The target is a phage tail protein from Haemophilus.

Target sequence: MKFHSAIRKEVLAFIAETVPNIKNFYNGIPNISNIESELPLICVHLDNAEVDPAAVGYQEWEADLNIGIFVPFDKSEEYLDEIASEVYEQLLTHQFNTILRKQAQRYEYDYDDDKVWVSSAISFRINYNFEAVNLYLRQLIEQGYTDV

Starting minibinder: NEVTITDSEINEEAYREAAAKSKSKSKNPFLRAMSFFLRLGEDELDEAFEAAGHREKSRRVRVKQ

This is the structural model for those sequences.
């Protein structure tokens, strides 16, 4: 859905703007054949999008917002956790135009069996509606962006 | 300063299949899918992403530091 793309783009642009020393940013699942050359990387993904059946008068959606953080295996877990803490602190206090509400759910590790990377994910449950996303996209067009 | 953001979208069916096939021990489907794709060799990755309807577009984004 293009509205999901807009949400992911706003979130990732904010992370790119506020979290230093990240080499690559991906909106979605990256097509990378040599991940070592791309690290550290951060990606954003939306999953399990559902319409809220209790919403009246407008449609409200909710989804899982995953922030994936991938670093070289030969770095410490402390290095990974420092990046994750910065991302979490920035996201916790920031009000996005495309997101009505967000609630932190989980922080999970995943270790590469081939010892190339170490990773974690910060997961938020978010609420949004298409009216707010459309307003954001419309504002971008008014600022001179024509490619939404 | 500028950074590059790459849009890299795949269809949901391919995402779910990757998460299910993944050898990752994570219970998070997103991390499982990432692990699956990041372990593929170049030719397998190209075929998997083509079959997944993958589209990719890079944009430069200006940031203040």
């Amino acid at each position: 859905m293009k509205f999901h793309s807009a949400i992911r783009k706003e979130v990732l642009a904010f992370i790119a703007e506020t979290v230093p020393n990240i080499k690559n940013f991906y909106n979605g699942i990256p097509n990378i054949s040599n991940i070592e050359s791309e690290l550290p990387l951060i990606c954003v993904h939306l999953d399990n999008a559902e319409v809220d059946p209790a919403a009246v008068g407008y449609q409200e959606w909710e989804a899982d917002l995953n922030i994936g953080i991938f670093v070289p295996f030969d770095k410490s877990e402390e290095y990974l956790d420092e990046i994750a803490s910065e991302v979490y602190e920035q996201l916790l206090t920031h009000q996005f135009n495309t997101i009505l509400r967000k609630q932190a759910q989980r922080y999970e590790y995943d270790y590469d069996d081939d010892k190339v990377w170490v990773s974690s994910a910060i997961s938020f449950r978010i609420n949004y509606n298409f009216e707010a996303v459309n307003l954001y996209l419309r504002q971008l067009i008014e600022q001179g962006y024509t490619d939404v | 300063n500028e950074v590059t953001i790459t849009d890299s979208e795949i269809n949901e069916e391919a995402y779910r299949e990757a998460a299910a096939k993944s050898k990752s021990k994570s219970k998070n489907p997103f991390l499982r899918a990432m692990s699956f794709f990041l372990r593929l060799g170049e030719d397998e990755l190209d075929e998997a992403f083509e079959a997944a309807g993958h589209r990719e577009k890079s944009r430069r984004v200006r940031v203040k530091q």

All structures and outcomes here come from computational prediction, and none has been measured in an experiment.

Round 1 puts Leu31Ile, Leu38Tyr, Leu45Ile and Arg59Glu into the starting binder, and the calculation strongly disfavors them. The original leucines cover target Ala121, Phe70 and Ile32, respectively. The mutant cannot be placed reliably, so disrupted packing is only a guess.

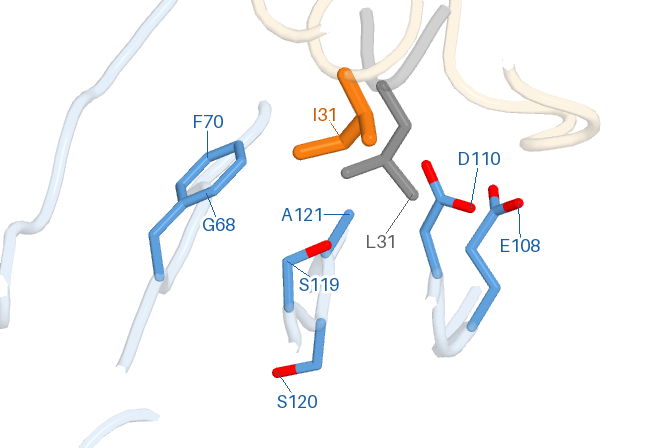
Leu31Ile near target Glu108, Asp110 and Ala121, with the old side chain gray, the new one orange and target residues blue. Dashes in these pictures mark polar contacts in a single prediction; the text goes by what most predictions agree on, which may be fewer bonds.

In round 2, Phe37Met, Arg39Lys, Phe49Tyr and Val63Ala are disfavored. Binder Met37 still meets target Ile29, and Lys39 keeps the salt bridges to target Asp112 and Asp114. The cost may lie with Tyr49, which trades packing against target Pro30 for a hydrogen bond to the Ile29 backbone, or Ala63, which loses target Glu17.

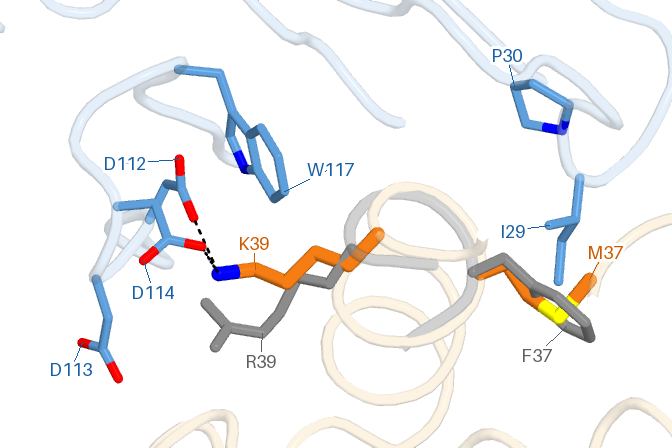
Arg39Lys and Phe37Met with target Ile29, Asp112, Asp114 and Trp117.

Round 3 tries Glu9Tyr, Leu31Met, Phe36Tyr and Glu56Gln, which the calculation favors, making this the incumbent. Binder residue 31 shifts from target Glu108 and Asp110 toward Ser119 and Ser120, while residue 9 loses its salt bridge to target Arg8. Binder Tyr36 and Gln56 make little or no contact, so the gain has no obvious explanation.

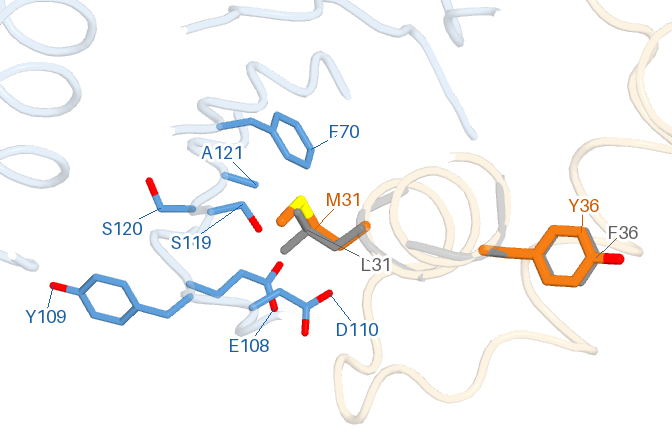
Leu31Met and Phe36Tyr with target Ser119, Ser120 and Ala121.

Asp7His, Met31His, Ser35His and Gln56His, in round 4, are heavily disfavored. New hydrogen bonds reach target Asp110 and Asn31, but the salt bridge from binder Asp7 to target Lys9 disappears, and binder Phe30 comes off target Ile29. The polar gains apparently fail to cover such losses.

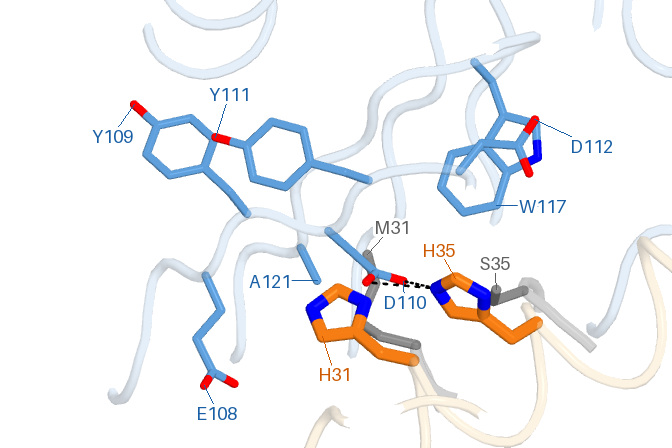
Met31His and Ser35His beside target Asp110, Trp117 and Ala121.

Round 5 brings Met31Leu, Arg39Ser and Glu50Lys; the set is favored and carried forward. The restored leucine returns to target Glu108 and Asp110, and binder Phe30 regains target Ala121, which may explain the improvement. Binder Arg39 is only grazing the target by this stage, and neither Ser39 nor Lys50 holds a contact, though their effects are not isolated.

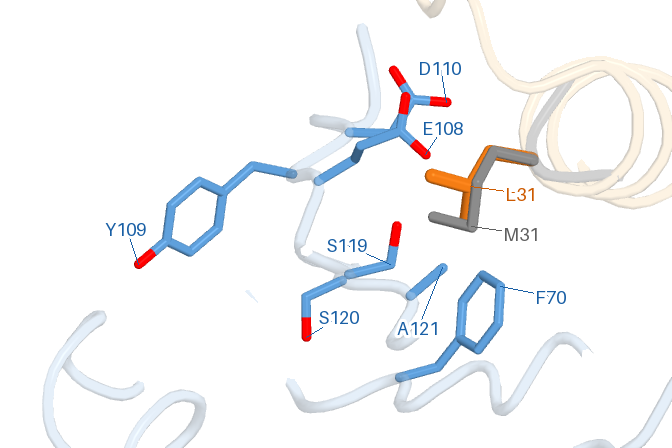
Met31Leu among target Glu108, Asp110 and Ala121.

The calculation is indifferent to round 6, with Asn1Gly, Asp46Lys and Arg62Pro, so the incumbent stays. That fits their peripheral locations: of the replaced residues, only Arg62 even brushes the target, at Glu17.

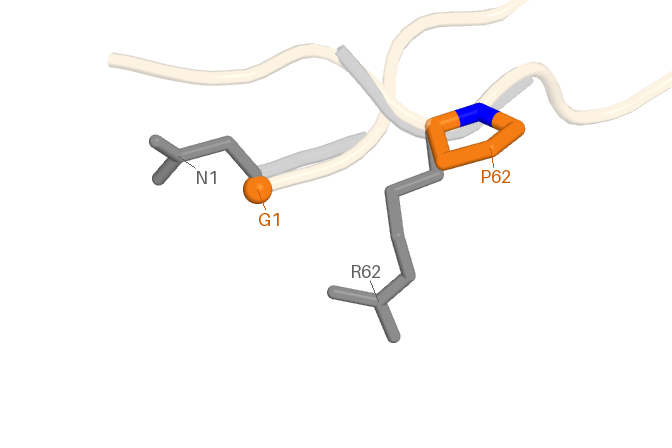
Arg62Pro and Asn1Gly, with no target residue near enough to draw.

Round 7 combines Thr4Gly, Ser8Trp and Met34Ser and is strongly disfavored. The binder's first strand keeps its backbone pairing, but in its second helix, the small Ser34 no longer reaches target Ile29. Its third helix also loses contacts with target Pro30, Ile32 and Ser33, perhaps displaced by the bulky tryptophan.

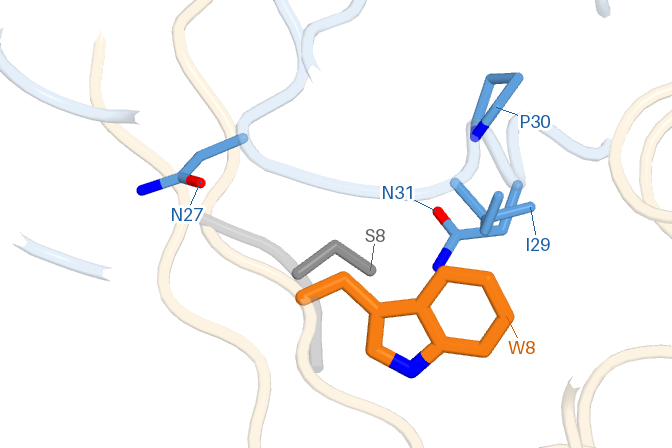
Ser8Trp next to target Asn27, Ile29 and Asn31.

With Asp7Asn, Tyr9Glu, His54Leu and Gln56Ser, round 8 is disfavored by a wide margin. Binder Asn7 preserves the hydrogen bond to target Asn27, but loop residue 54 loses target Asn31, and binder Tyr15 loses target Ile29. These modest changes hardly explain so large a drop.

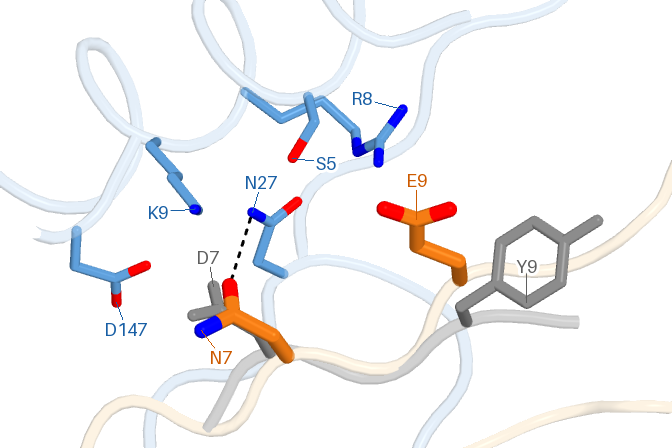
Asp7Asn and Tyr9Glu with target Arg8, Lys9 and Asn27.

Round 9 introduces Thr4His, Ser8Ile, Phe30His and Leu38Ile. The calculation sharply disfavors them and finds no dependable binding arrangement. In the incumbent, Phe30 sits against target Ile29, Cys43, His45 and Gly68, where a smaller, more polar histidine may fit poorly.

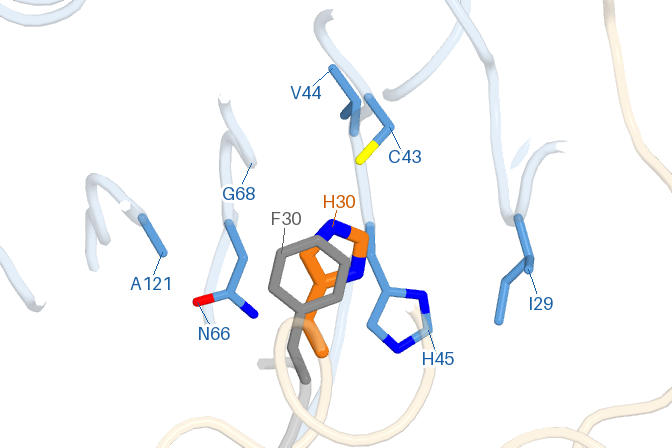
Phe30His amid target Ile29, Cys43, His45 and Gly68.

Ile10Phe, Met34Lys, Leu45Val and Phe49Asn make up round 10, which is strongly disfavored. The original residues are all hydrophobic and together wrap the target stretch from Ile29 to Ser33. Charge and polarity plausibly spoil that packing, although the mutant's position is too uncertain to inspect.

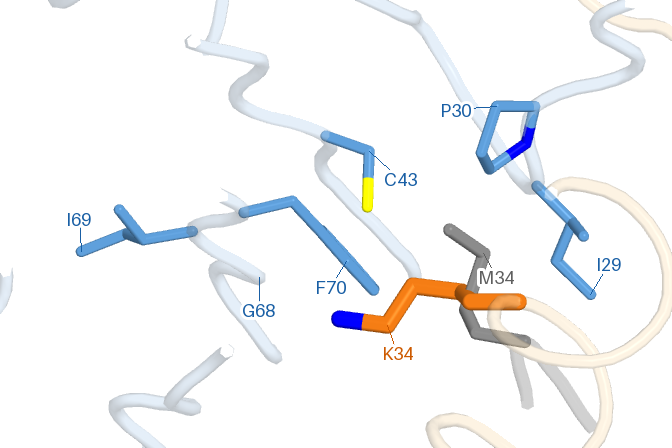
Met34Lys near target Ile29, Pro30 and Phe70.

In round 11, Asp7Ser, Ser8Val and Leu38Glu are heavily disfavored, with no convincing complex predicted. Valine lacks the hydroxyl that binder Ser8 offers to the backbone of target Ile29. Glutamate would put a charge against target Ile35, Phe70 and Trp117, probably another liability.

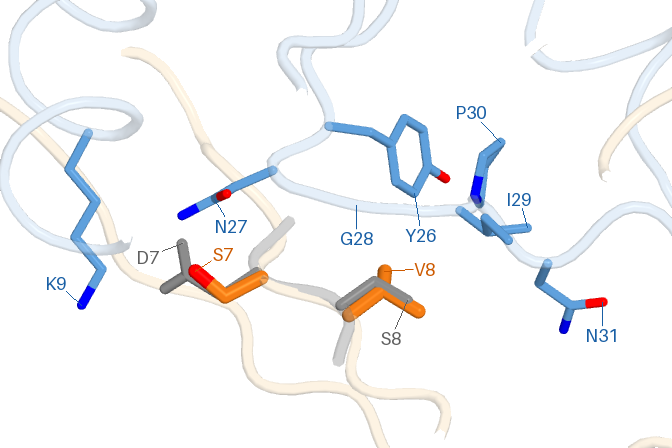
Ser8Val and Asp7Ser alongside target Lys9, Asn27 and Ile29.

Round 12 tests Ser8Leu, Arg16Tyr, Ser26Ile and Phe30Tyr, and the calculation disfavors it strongly. Binder Tyr30 hydrogen bonds to the backbone of target Gly28 and Val44. However, binder Leu8 cannot keep serine's bond to target Ile29, and Tyr16 forfeits arginine's salt bridge to target Asp47 and hydrogen bond to Asn48. The losses seem to outweigh the additions.

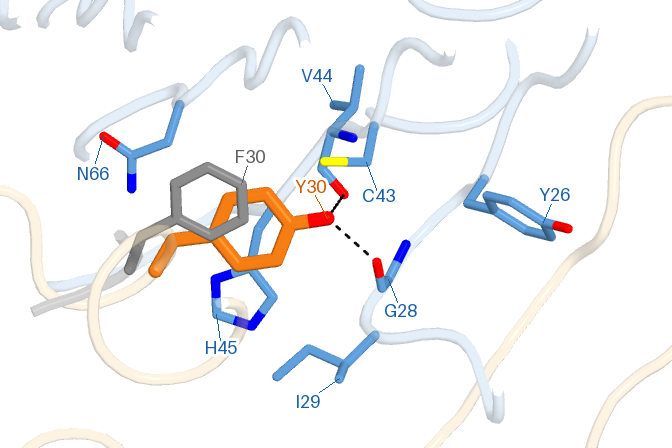
Phe30Tyr with target Gly28, Cys43, Val44 and His45.

Val3Ala, Thr4Ile, Ile10Leu and Ser26Gln follow in round 13 and are disfavored. Binder Ala3 and Leu10 still touch target Phe25 and Ile29, respectively, and new hydrogen bonds reach the target backbone at Lys23 and Tyr109. The contacts leave this result unexplained.

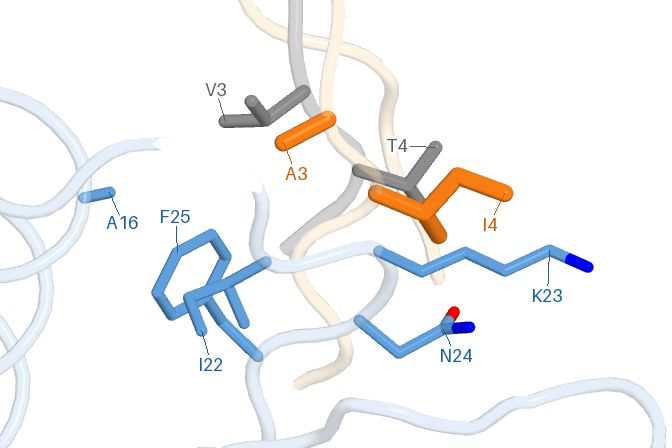
Val3Ala and Thr4Ile by target Lys23 and Phe25.

For round 14, the mutations are Thr4Leu, Asn28Asp, Leu31Lys and Arg59Asp, a sharply disfavored combination. Binder Lys31 and Asp59 form salt bridges with target Asp110 and Lys9, respectively. Meanwhile, binder residue 4 loses its backbone pairing with target Phe25, residue 28 leaves target Glu108, and Phe30 loses target Gly68. Charge pairing looks like a poor substitute for the original fit.

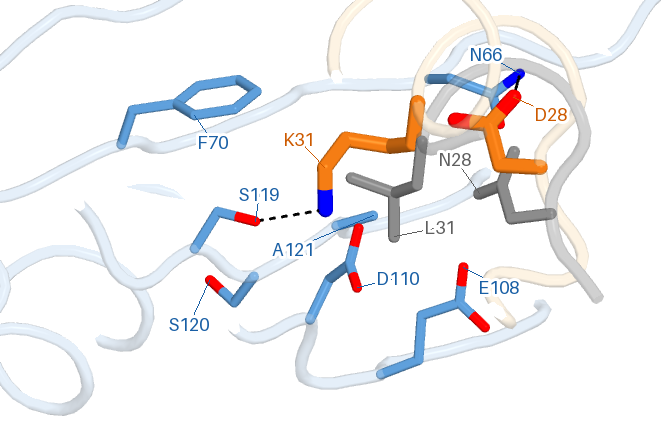
Leu31Lys and Asn28Asp with target Asn66, Glu108 and Asp110.

Round 15 makes Tyr15His, Leu38Arg and Gln65Met, which the calculation disfavors. Binder Arg38 reaches target Asp112 and Asp114 but abandons Ile35 and Phe70. The binder's first helix loses its bonds to target Asp47, and its terminal residue releases the target backbone at Ala16 and Val19. Any of these losses could contribute.

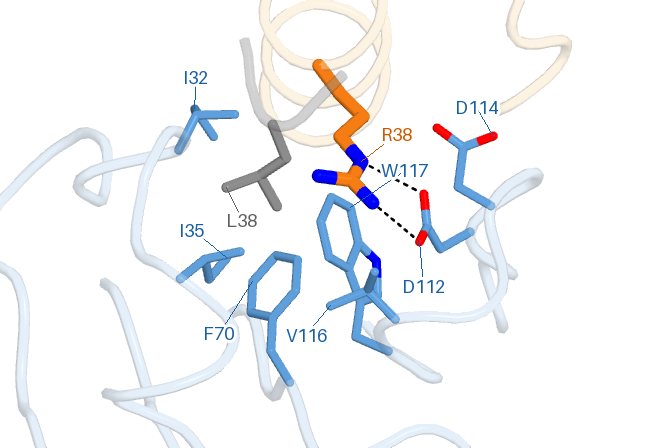
Leu38Arg among target Phe70, Asp112, Asp114 and Trp117.

Asp7Trp, Phe30Glu and Arg62Tyr leave round 16 heavily disfavored, without a trustworthy docking geometry. My main suspect is binder Glu30, since burying a carboxylate where a phenyl ring meets target Ile29 and Cys43 should be costly.

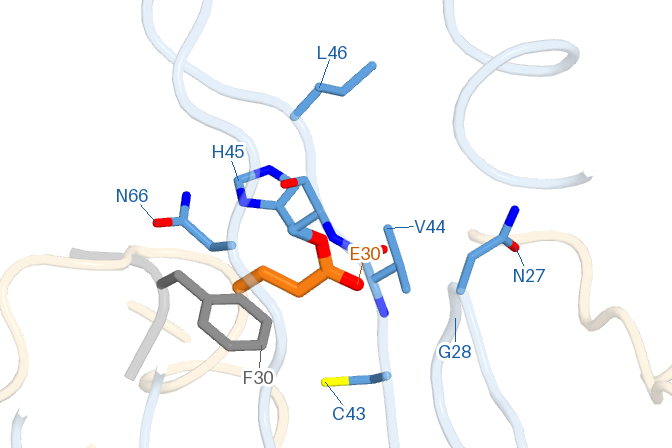
Phe30Glu near target Cys43, His45 and Asn66.

Round 17, with Asn28Ser, Ser35Trp and Phe37Ile, is disfavored by a large margin. Binder Trp35 keeps contact with target Trp117 and adds a hydrogen bond to the Tyr111 backbone, while binder Ile37 only skims target Ile29. Reduced packing there, or crowding by the tryptophan, may matter, but neither clearly accounts for the size of the drop.

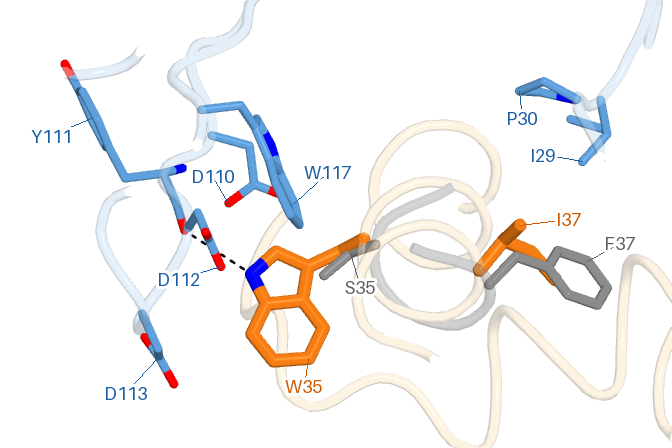
Ser35Trp and Phe37Ile with target Ile29, Tyr111 and Trp117.

Round 18 applies Ile5Asp, Phe30Tyr and His54Asn, and the calculation strongly disfavors them. No reliable placement emerges, but binder Asp5 would bring charge near target Leu12 and Phe25. Tyrosine at binder position 30 again accompanies a large loss, though it is never tested alone.

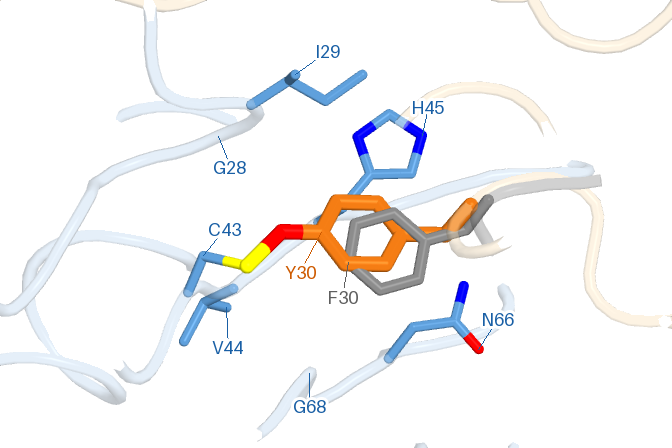
Phe30Tyr beside target Ile29, Cys43, His45 and Gly68.

The best design overall is the incumbent from round 5: NEVTITDSYINEEAYREAAAKSKSKSKNPFLRAMSYFLSLGEDELDEAFKAAGHRQKSRRVRVKQ

It carries Glu9Tyr, Phe36Tyr, Arg39Ser, Glu50Lys and Glu56Gln, is favored over the start, and has a confidently predicted interface. None of these side chains holds a steady target contact, and the central binding residues are those of the starting design.

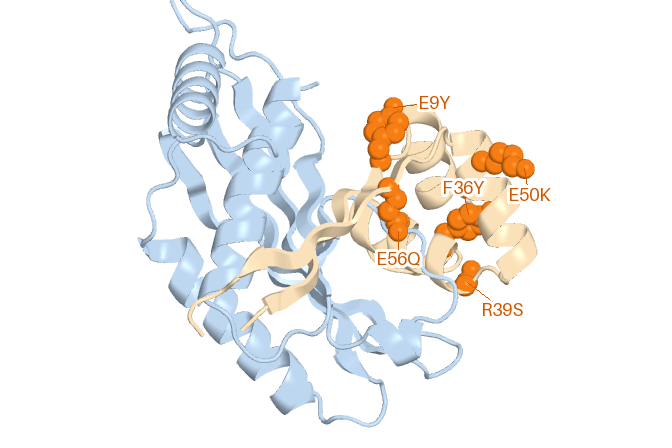
The final complex, with the target pale blue, the binder pale orange and side chains that differ from the start as orange spheres.

Against this target, the predictions favor a binder strand that pairs with target Phe25 and Asn27 through residues 4, 6 and 8, with a small hydroxyl side chain at 8. They also favor hydrophobic coverage: binder Phe30 against target Cys43 and His45, Leu31 against target Ala121, Leu38 against target Phe70 and Trp117, and binder Ile10, Met34, Phe37, Leu45 and Phe49 around the target's 29–33 loop. At the polar edge, the preferred designs keep binder Tyr15 and Arg16 on target Asp47, and binder Asn28 on target Glu108.

Because every round bundles mutations, individual preferences remain inferences. The predictions nevertheless favor keeping charged or polar residues out of the hydrophobic positions, avoiding bulk at binder positions 8 and 35, and preserving existing packing even when a new salt bridge is within reach.